# Editing a minibinder against a winged helix-turn-helix regulator

An arginine flanked by methionine and alanine side chains marked the binding site on this target, a winged helix-turn-helix transcriptional regulator from Burkholderiales. A 64-residue minibinder faced it with two helices and their connecting loop. All structures and binding effects here were computed, and none was tested experimentally.

Target sequence: MPKKVDTVNQQAGDPVAGVVDALHAVVHRLRAAAAAEPLEDGLAPMEGRALGFFLRQPGATASQLVEHSGRDKAQVARLVAVLRERGLLEARPDEQDRRISRLHPTAAAARLHQRVMQVRRRSAAQALAVLNQDEQRQLQALLQRVAAGG

Starting binder: SLYYEFQMVQYILDLFAEAGVDSPASWDLAETLEELDKDPSKINEKSIEKAKSQLEDVEKDAAQ

Structure prediction before any mutation:
Amino acid sequence: MPKKVDTVNQQAGDPVAGVVDALHAVVHRLRAAAAAEPLEDGLAPMEGRALGFFLRQPGATASQLVEHSGRDKAQVARLVAVLRERGLLEARPDEQDRRISRLHPTAAAARLHQRVMQVRRRSAAQALAVLNQDEQRQLQALLQRVAAGG
Amino acid sequence: SLYYEFQMVQYILDLFAEAGVDSPASWDLAETLEELDKDPSKINEKSIEKAKSQLEDVEKDAAQ
């Protein structure tokens, strides 16, 4: 009686393992495609996260970023200083308490954000371009079913 | 491979950031990933398990 484990489990094309491997490869391809588009003003990862905070919350304070990020005041001060030096944030005094400095993203920050979003959309489209629109919709539907659990 | 898993964690964090998930846990993970990106020789089973554990914390924050 042949041992089923030695033959079937090692040699069979397992669609579950194949799908999992394919998902890993697709994620790797999406990340590689995004990395192939260098940004002119390249921010360090933490600087980009800080800019993102102020883009979502224009007029927030450095203290609010300290609270939000769990970083210490010195680290936040350095991140803010870099963003200001690059012309991506500007400080304005609070209208009610001029001792409070509120940080606003500049037009340059808005343009950088739009470019990053465009790069991400283009990179994703390029990675998926091997599939036509119908195939992309089918893939989306299958992945949504798996994500929903049923 | 561990480098592949590292790239997966980076990508997932990027997706959370794009969705507006921004908490102390997400900043902790971002700092861990930046250190590994600067010095890939530190990518090992221990550091990847730390990054995955931090990602779980980000996921918990995102669920709230």

Each mutant was made from the parent sequence, the best binder so far, and edits were carried forward only where stated.

## Glutamine 7 to aspartate, valine 21 to isoleucine

Binder Gln7 hydrogen-bonded to target His28, while Val21, in the loop, had no steady partner. Predicted binding was essentially unchanged. Asp7 kept the bond and added a salt bridge to target Arg31, but binder Gln10 lost its bond to that arginine, perhaps cancelling the gain.

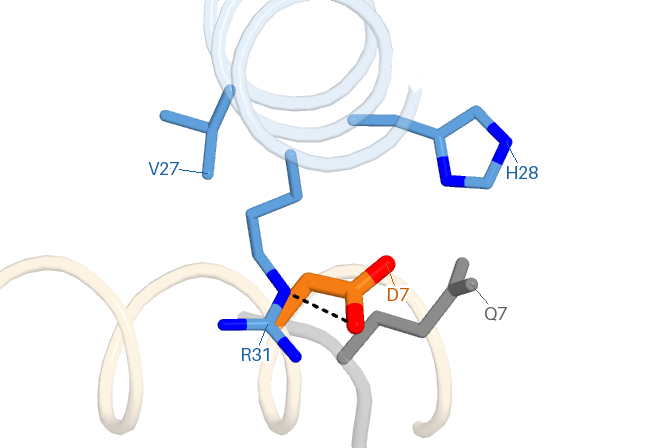
Glutamine 7 to aspartate near target His28 and Arg31, with the old side chain gray, the new one orange and target residues blue. Dashes in these pictures mark polar contacts in a single prediction; some don't hold up in repeat predictions, and the text doesn't count them.

## Serine 26 to arginine, aspartate 28 to asparagine

In the binder's second helix, Ser26 grazed target Arg49 and Asp28 paired with target Arg71. The mutant came out behind in the prediction. It had no reliable pose, possibly because a more positive surface suited these arginines poorly.

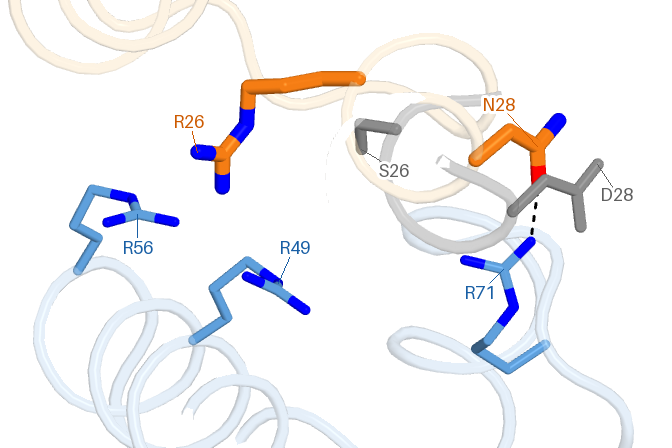
Serine 26 to arginine and aspartate 28 to asparagine, with target Arg49, Arg56 and Arg71.

## Tyrosine 11 to valine, tryptophan 27 to leucine

Binder Tyr11 lay against target Val27, Leu30 and Arg31, and Trp27 nestled among target residues including Met46, Arg49 and Leu65. The pair was predicted to weaken binding greatly. No dependable pose emerged, suggesting that one or both rings supplied important packing.

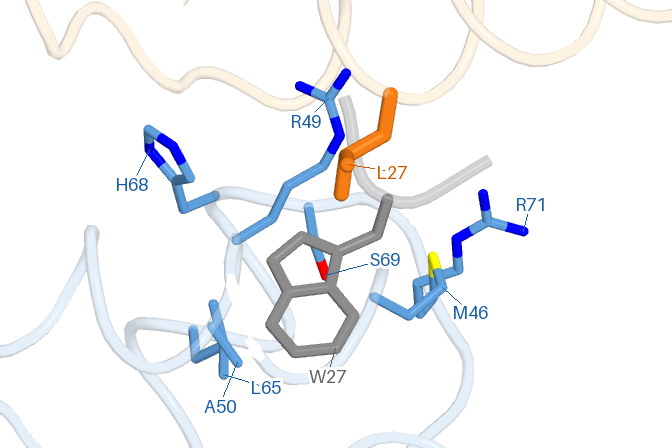
Tryptophan 27 to leucine among target Met46, Arg49, Leu65 and Arg71.

## Alanine 30 to threonine

Ala30, in the binder's second helix, rested on target Arg49. The edit was predicted to boost binding and was kept. Thr30 hydrogen-bonded to Arg49 and packed against target Pro45 and Met46. Its hydroxyl and methyl groups probably suited this mixed polar and nonpolar patch, outweighing some packing lost elsewhere.

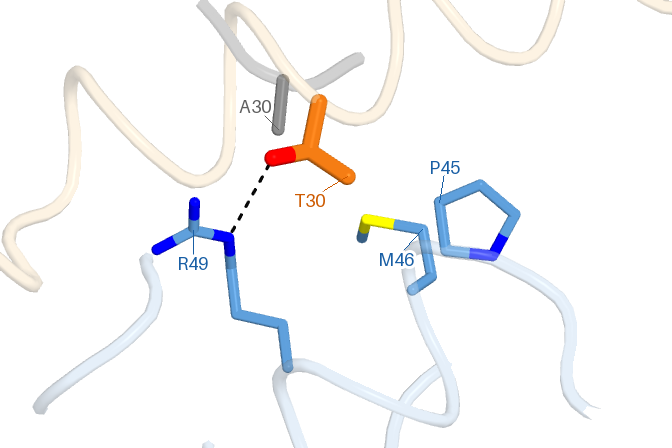
Alanine 30 to threonine beside target Pro45, Met46 and Arg49.

## Alanine 17 to threonine, glutamate 18 to methionine

In the binder's first helix, Ala17 brushed target Arg49 and Glu18 formed a salt bridge with target Arg120. The mutant was superior by the score and became the parent sequence. Thr17 hydrogen-bonded to Arg49, which lost its bond to binder Ser26, and Met18 lay along Arg120. Either new contact could have supplied the gain.

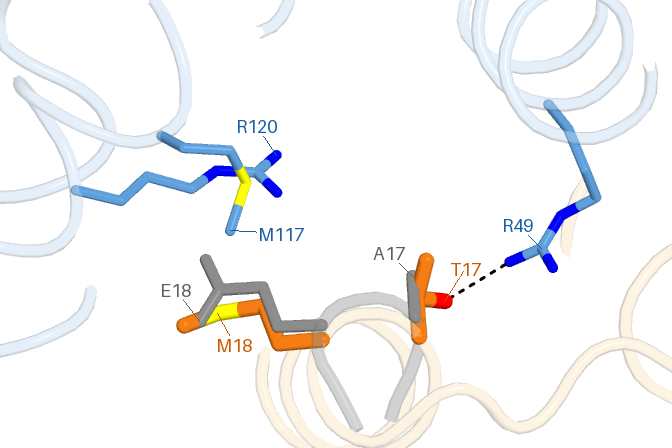
Alanine 17 to threonine and glutamate 18 to methionine, with target Arg49, Met117 and Arg120.

## Tyrosine 11 to histidine

Tyr11, in the binder's first helix, covered target Val27, Leu30 and Arg31. Its replacement was computed to be unfavorable. His11 hydrogen-bonded to target His24 and touched His28 but left Leu30, while binder Met8 lost target Val27. The smaller, more polar ring apparently fitted this helical surface less well.

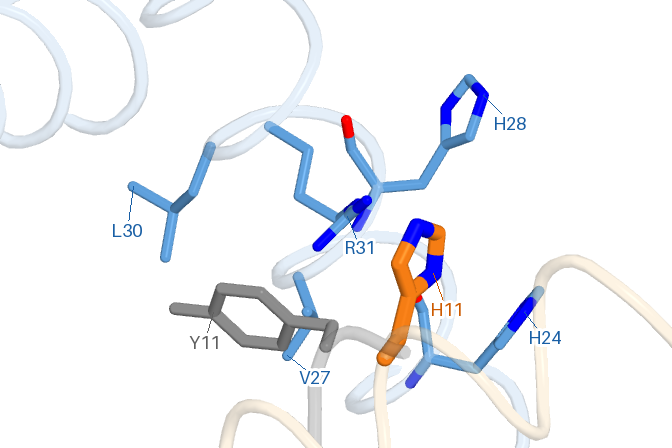
Tyrosine 11 to histidine against target His24, Val27, His28, Leu30 and Arg31.

## Serine 26 to alanine

Binder Ser26 only skimmed target Arg49. The mutant came out about level in the prediction. Ala26 made similarly slight contact, suggesting that the hydroxyl was dispensable, and a new hydrogen bond from the binder's Val21 backbone to Arg49 brought no evident benefit.

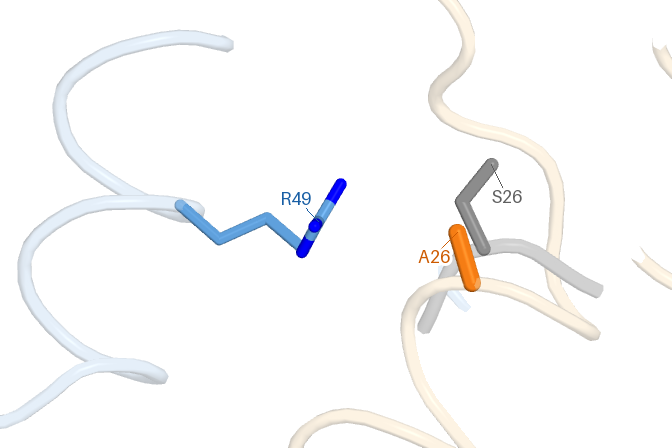
Serine 26 to alanine beside target Arg49.

## Glutamine 7 to glutamate, aspartate 28 to alanine

Binder Gln7 scarcely reached target Arg31, whereas Asp28 formed a salt bridge with target Arg71. These edits were predicted to diminish binding. Glu7 hydrogen-bonded to target His28, but Ala28 merely grazed Arg71. Losing the charge pair was a plausible cause, though neither edit was tried alone.

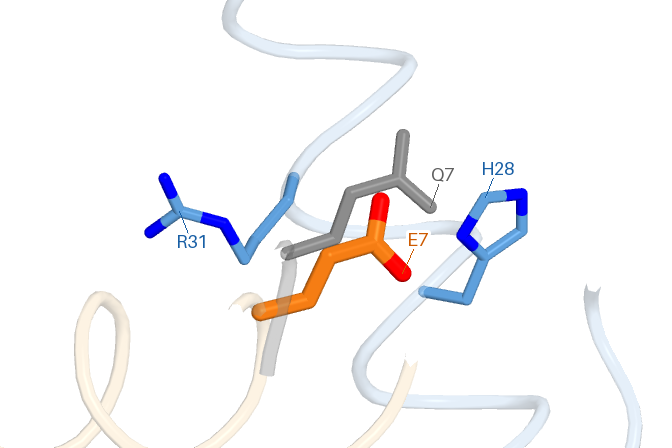
Glutamine 7 to glutamate near target His28 and Arg31.

## Glutamine 10 to asparagine, glutamate 34 to arginine

Binder Gln10 had no steady contact in this parent sequence, and Glu34 leaned on target Pro45. The mutant was far inferior by the score. Asn10 brushed target Arg31, and Arg34 found no lasting partner. Lost packing and a charge reversal near an arginine-rich site may both have contributed.

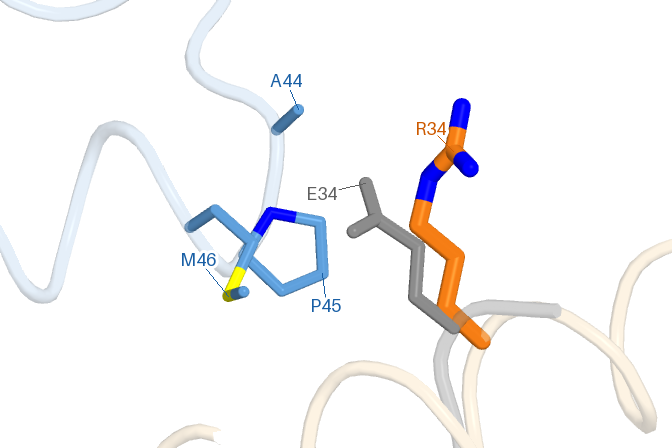
Glutamate 34 to arginine near target Ala44, Pro45 and Met46.

## Serine 26 to alanine, aspartate 37 to alanine

Binder Ser26 lightly touched target Arg49, and Asp37 had no stable target contact. The mutant came out ahead in the prediction, and both edits were kept. Ala37 made no steady contact either, and the binder's Val21 backbone again bonded to Arg49. Because Ala26 alone had been neutral, the gain seemed to require the edit at 37, although the contacts did not explain why.

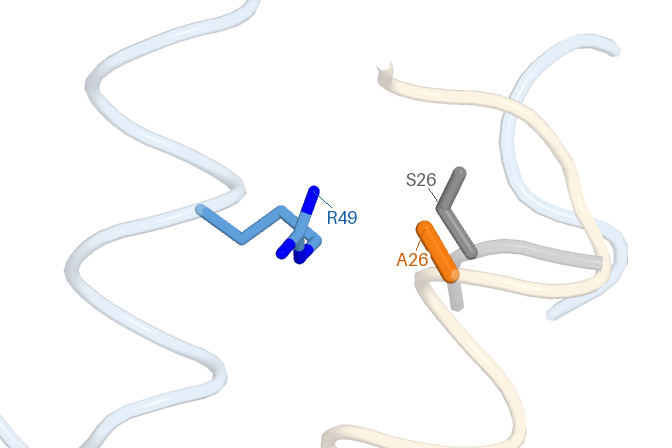
Serine 26 to alanine next to target Arg49.

## Tryptophan 27 to leucine

Trp27, in the binder's second helix, contacted target Met46, Arg49, Ala50, Leu65, Ser69 and Arg71. This single edit was computed to be strongly unfavorable. The mutant could not be placed reliably, probably because leucine could not fill the space occupied by the broad indole ring.

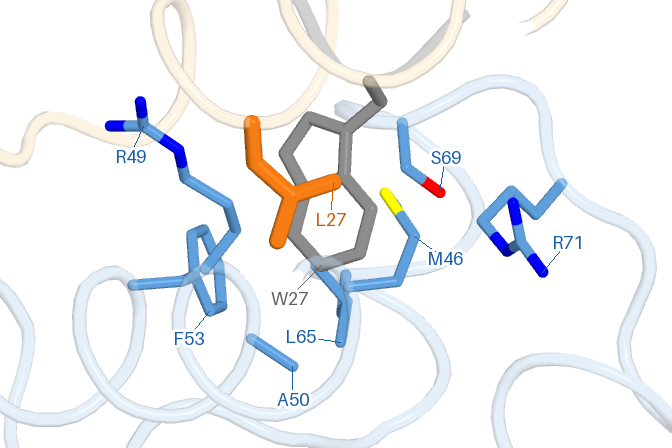
Tryptophan 27 to leucine amid target Met46, Arg49, Ala50, Leu65, Ser69 and Arg71.

## Glutamine 7 to glutamate, aspartate 28 to alanine, revisited

In the updated parent sequence, Gln7 still grazed target Arg31 and Asp28 still paired with target Arg71. The edits were again predicted to weaken binding. Glu7 bonded to target His28, but the Arg71 salt bridge vanished, as did one between binder Asp14 and target Arg120. New contacts along the binder's first helix apparently could not compensate.

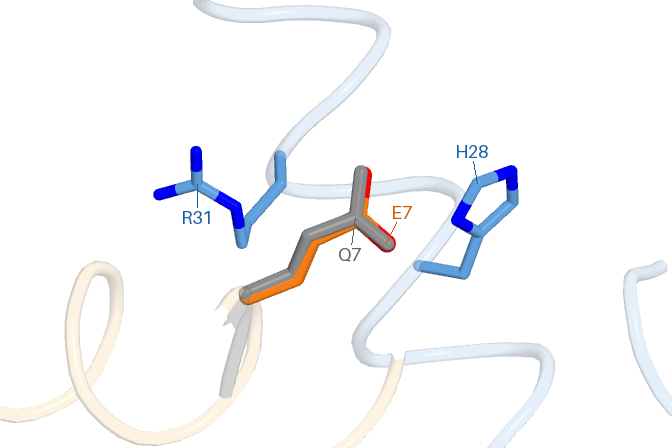
Glutamine 7 to glutamate near target His28 and Arg31, with the old binder laid onto the new pose.

## Aspartate 22 to asparagine, glutamate 34 to isoleucine

Asp22, in the binder's loop, formed salt bridges with target Arg49 and Arg56 and hydrogen-bonded to His68. Binder Glu34 touched target Pro45 and bonded to the Met46 backbone. The mutant came out far behind in the prediction. Its pose was uncertain, plausibly because asparagine lacked the charge and isoleucine the hydrogen-bonding group for those contacts.

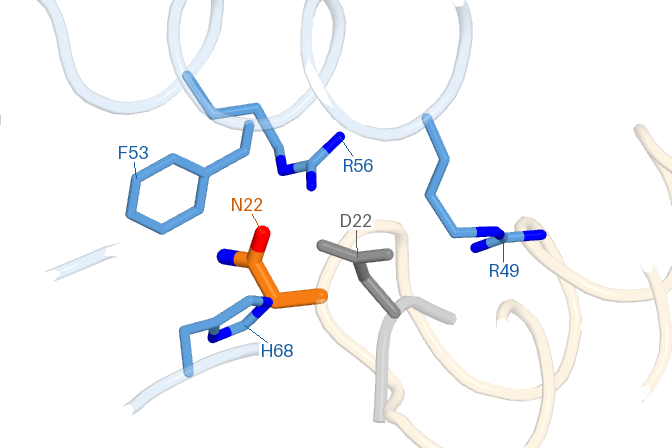
Aspartate 22 to asparagine near target Arg49, Arg56 and His68, with the mutant laid onto the earlier design's pose.

## Glutamine 7 to phenylalanine, tyrosine 11 to lysine

Binder Gln7 skimmed target Arg31, while Tyr11 sat against target Leu30, Arg31 and Ala34. The pair was predicted to diminish binding sharply. Phe7 found no steady partner, Lys11 hardly reached Arg31, and binder Asp14 lost its bridge to target Arg120. Removing the tyrosine's packing probably contributed.

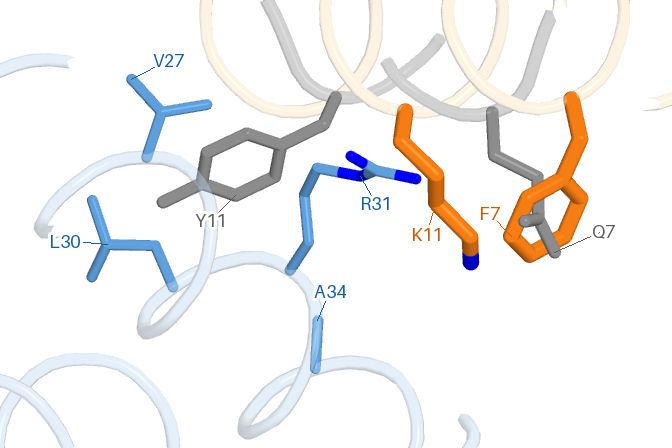
Glutamine 7 to phenylalanine and tyrosine 11 to lysine, with target Val27, Leu30, Arg31 and Ala34.

## Tyrosine 11 to arginine, glutamate 31 to aspartate

Binder Tyr11 covered target Leu30, Arg31 and Ala34, and Glu31 touched target Met46 and paired with Arg71. By the score, this mutant was greatly inferior. Asp31 preserved its contacts, whereas Arg11 traded Leu30 and Ala34 for target His28, and the binder's Asp14 salt bridge disappeared. That pointed to position 11 without isolating it.

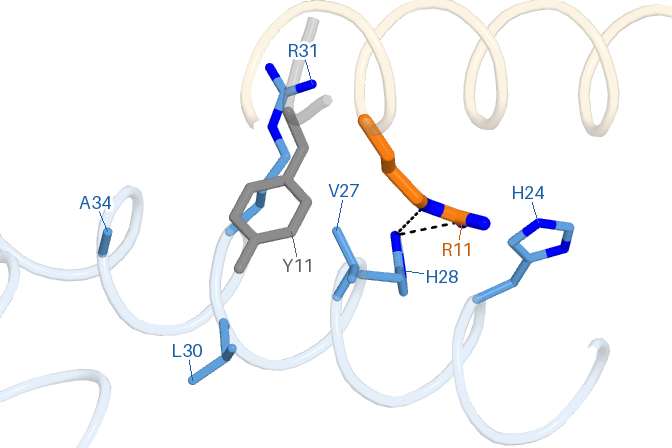
Tyrosine 11 to arginine near target His28, Leu30, Arg31 and Ala34.

## Methionine 18 to leucine, glutamate 31 to arginine

Binder Met18 rested on target Arg120, and Glu31 engaged target Met46 and Arg71. The combination was computed to be unfavorable. Leu18 packed against target Met117 and Arg120, but binder Arg31 made only glancing contacts, and Asp14 lost its salt bridge. Placing a positive charge beside Arg71 may have been the larger cost.

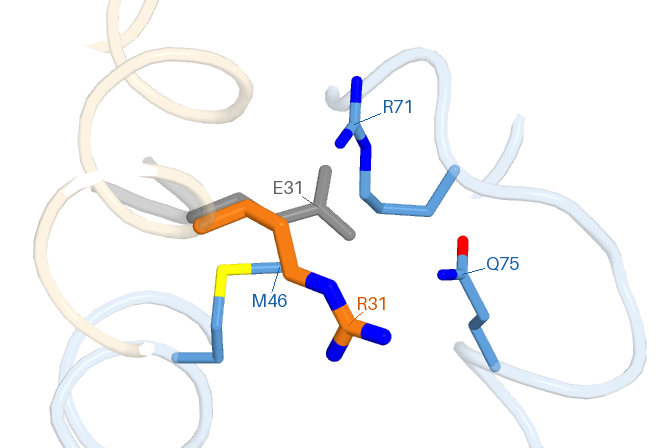
Glutamate 31 to arginine near target Met46, Arg71 and Gln75.

## The combined edits and the target's preferences

The best design combined alanine 17 to threonine, glutamate 18 to methionine, serine 26 to alanine, alanine 30 to threonine and aspartate 37 to alanine. It came out far ahead of the start in the prediction, with a confidently modelled interface.

Final binder: SLYYEFQMVQYILDLFTMAGVDSPAAWDLTETLEELAKDPSKINEKSIEKAKSQLEDVEKDAAQ

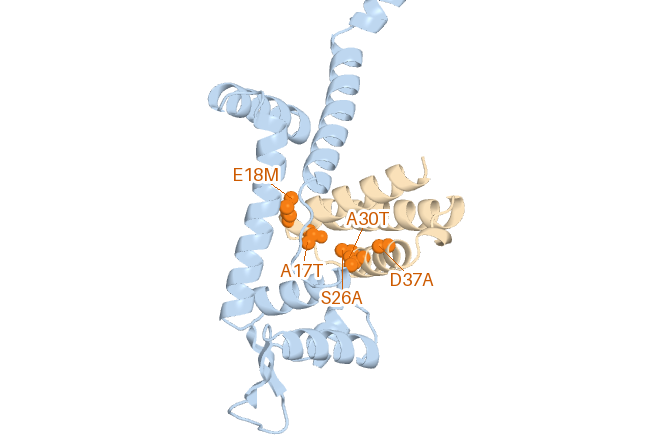
The final complex, with the target pale blue, the binder pale orange and side chains that differ from the start as orange spheres.

The predictions favored large aromatic residues at two binder positions: Trp27 among target Met46, Arg49 and Leu65, and Tyr11 against target Leu30, Arg31 and Ala34. They also favored Thr30 and, as a pair, Thr17 and Met18, with both threonines bonding to target Arg49 and the methionine lying on target Arg120.

The preferred designs kept acidic side chains at binder positions 14, 22, 28 and 31 facing target arginines, and Glu34 at the target's Met46 backbone, although none of these was edited alone. The predictions argued against shrinking either aromatic residue and, on evidence from paired edits, against neutralizing the interface acids or adding positive charge opposite this arginine-rich site.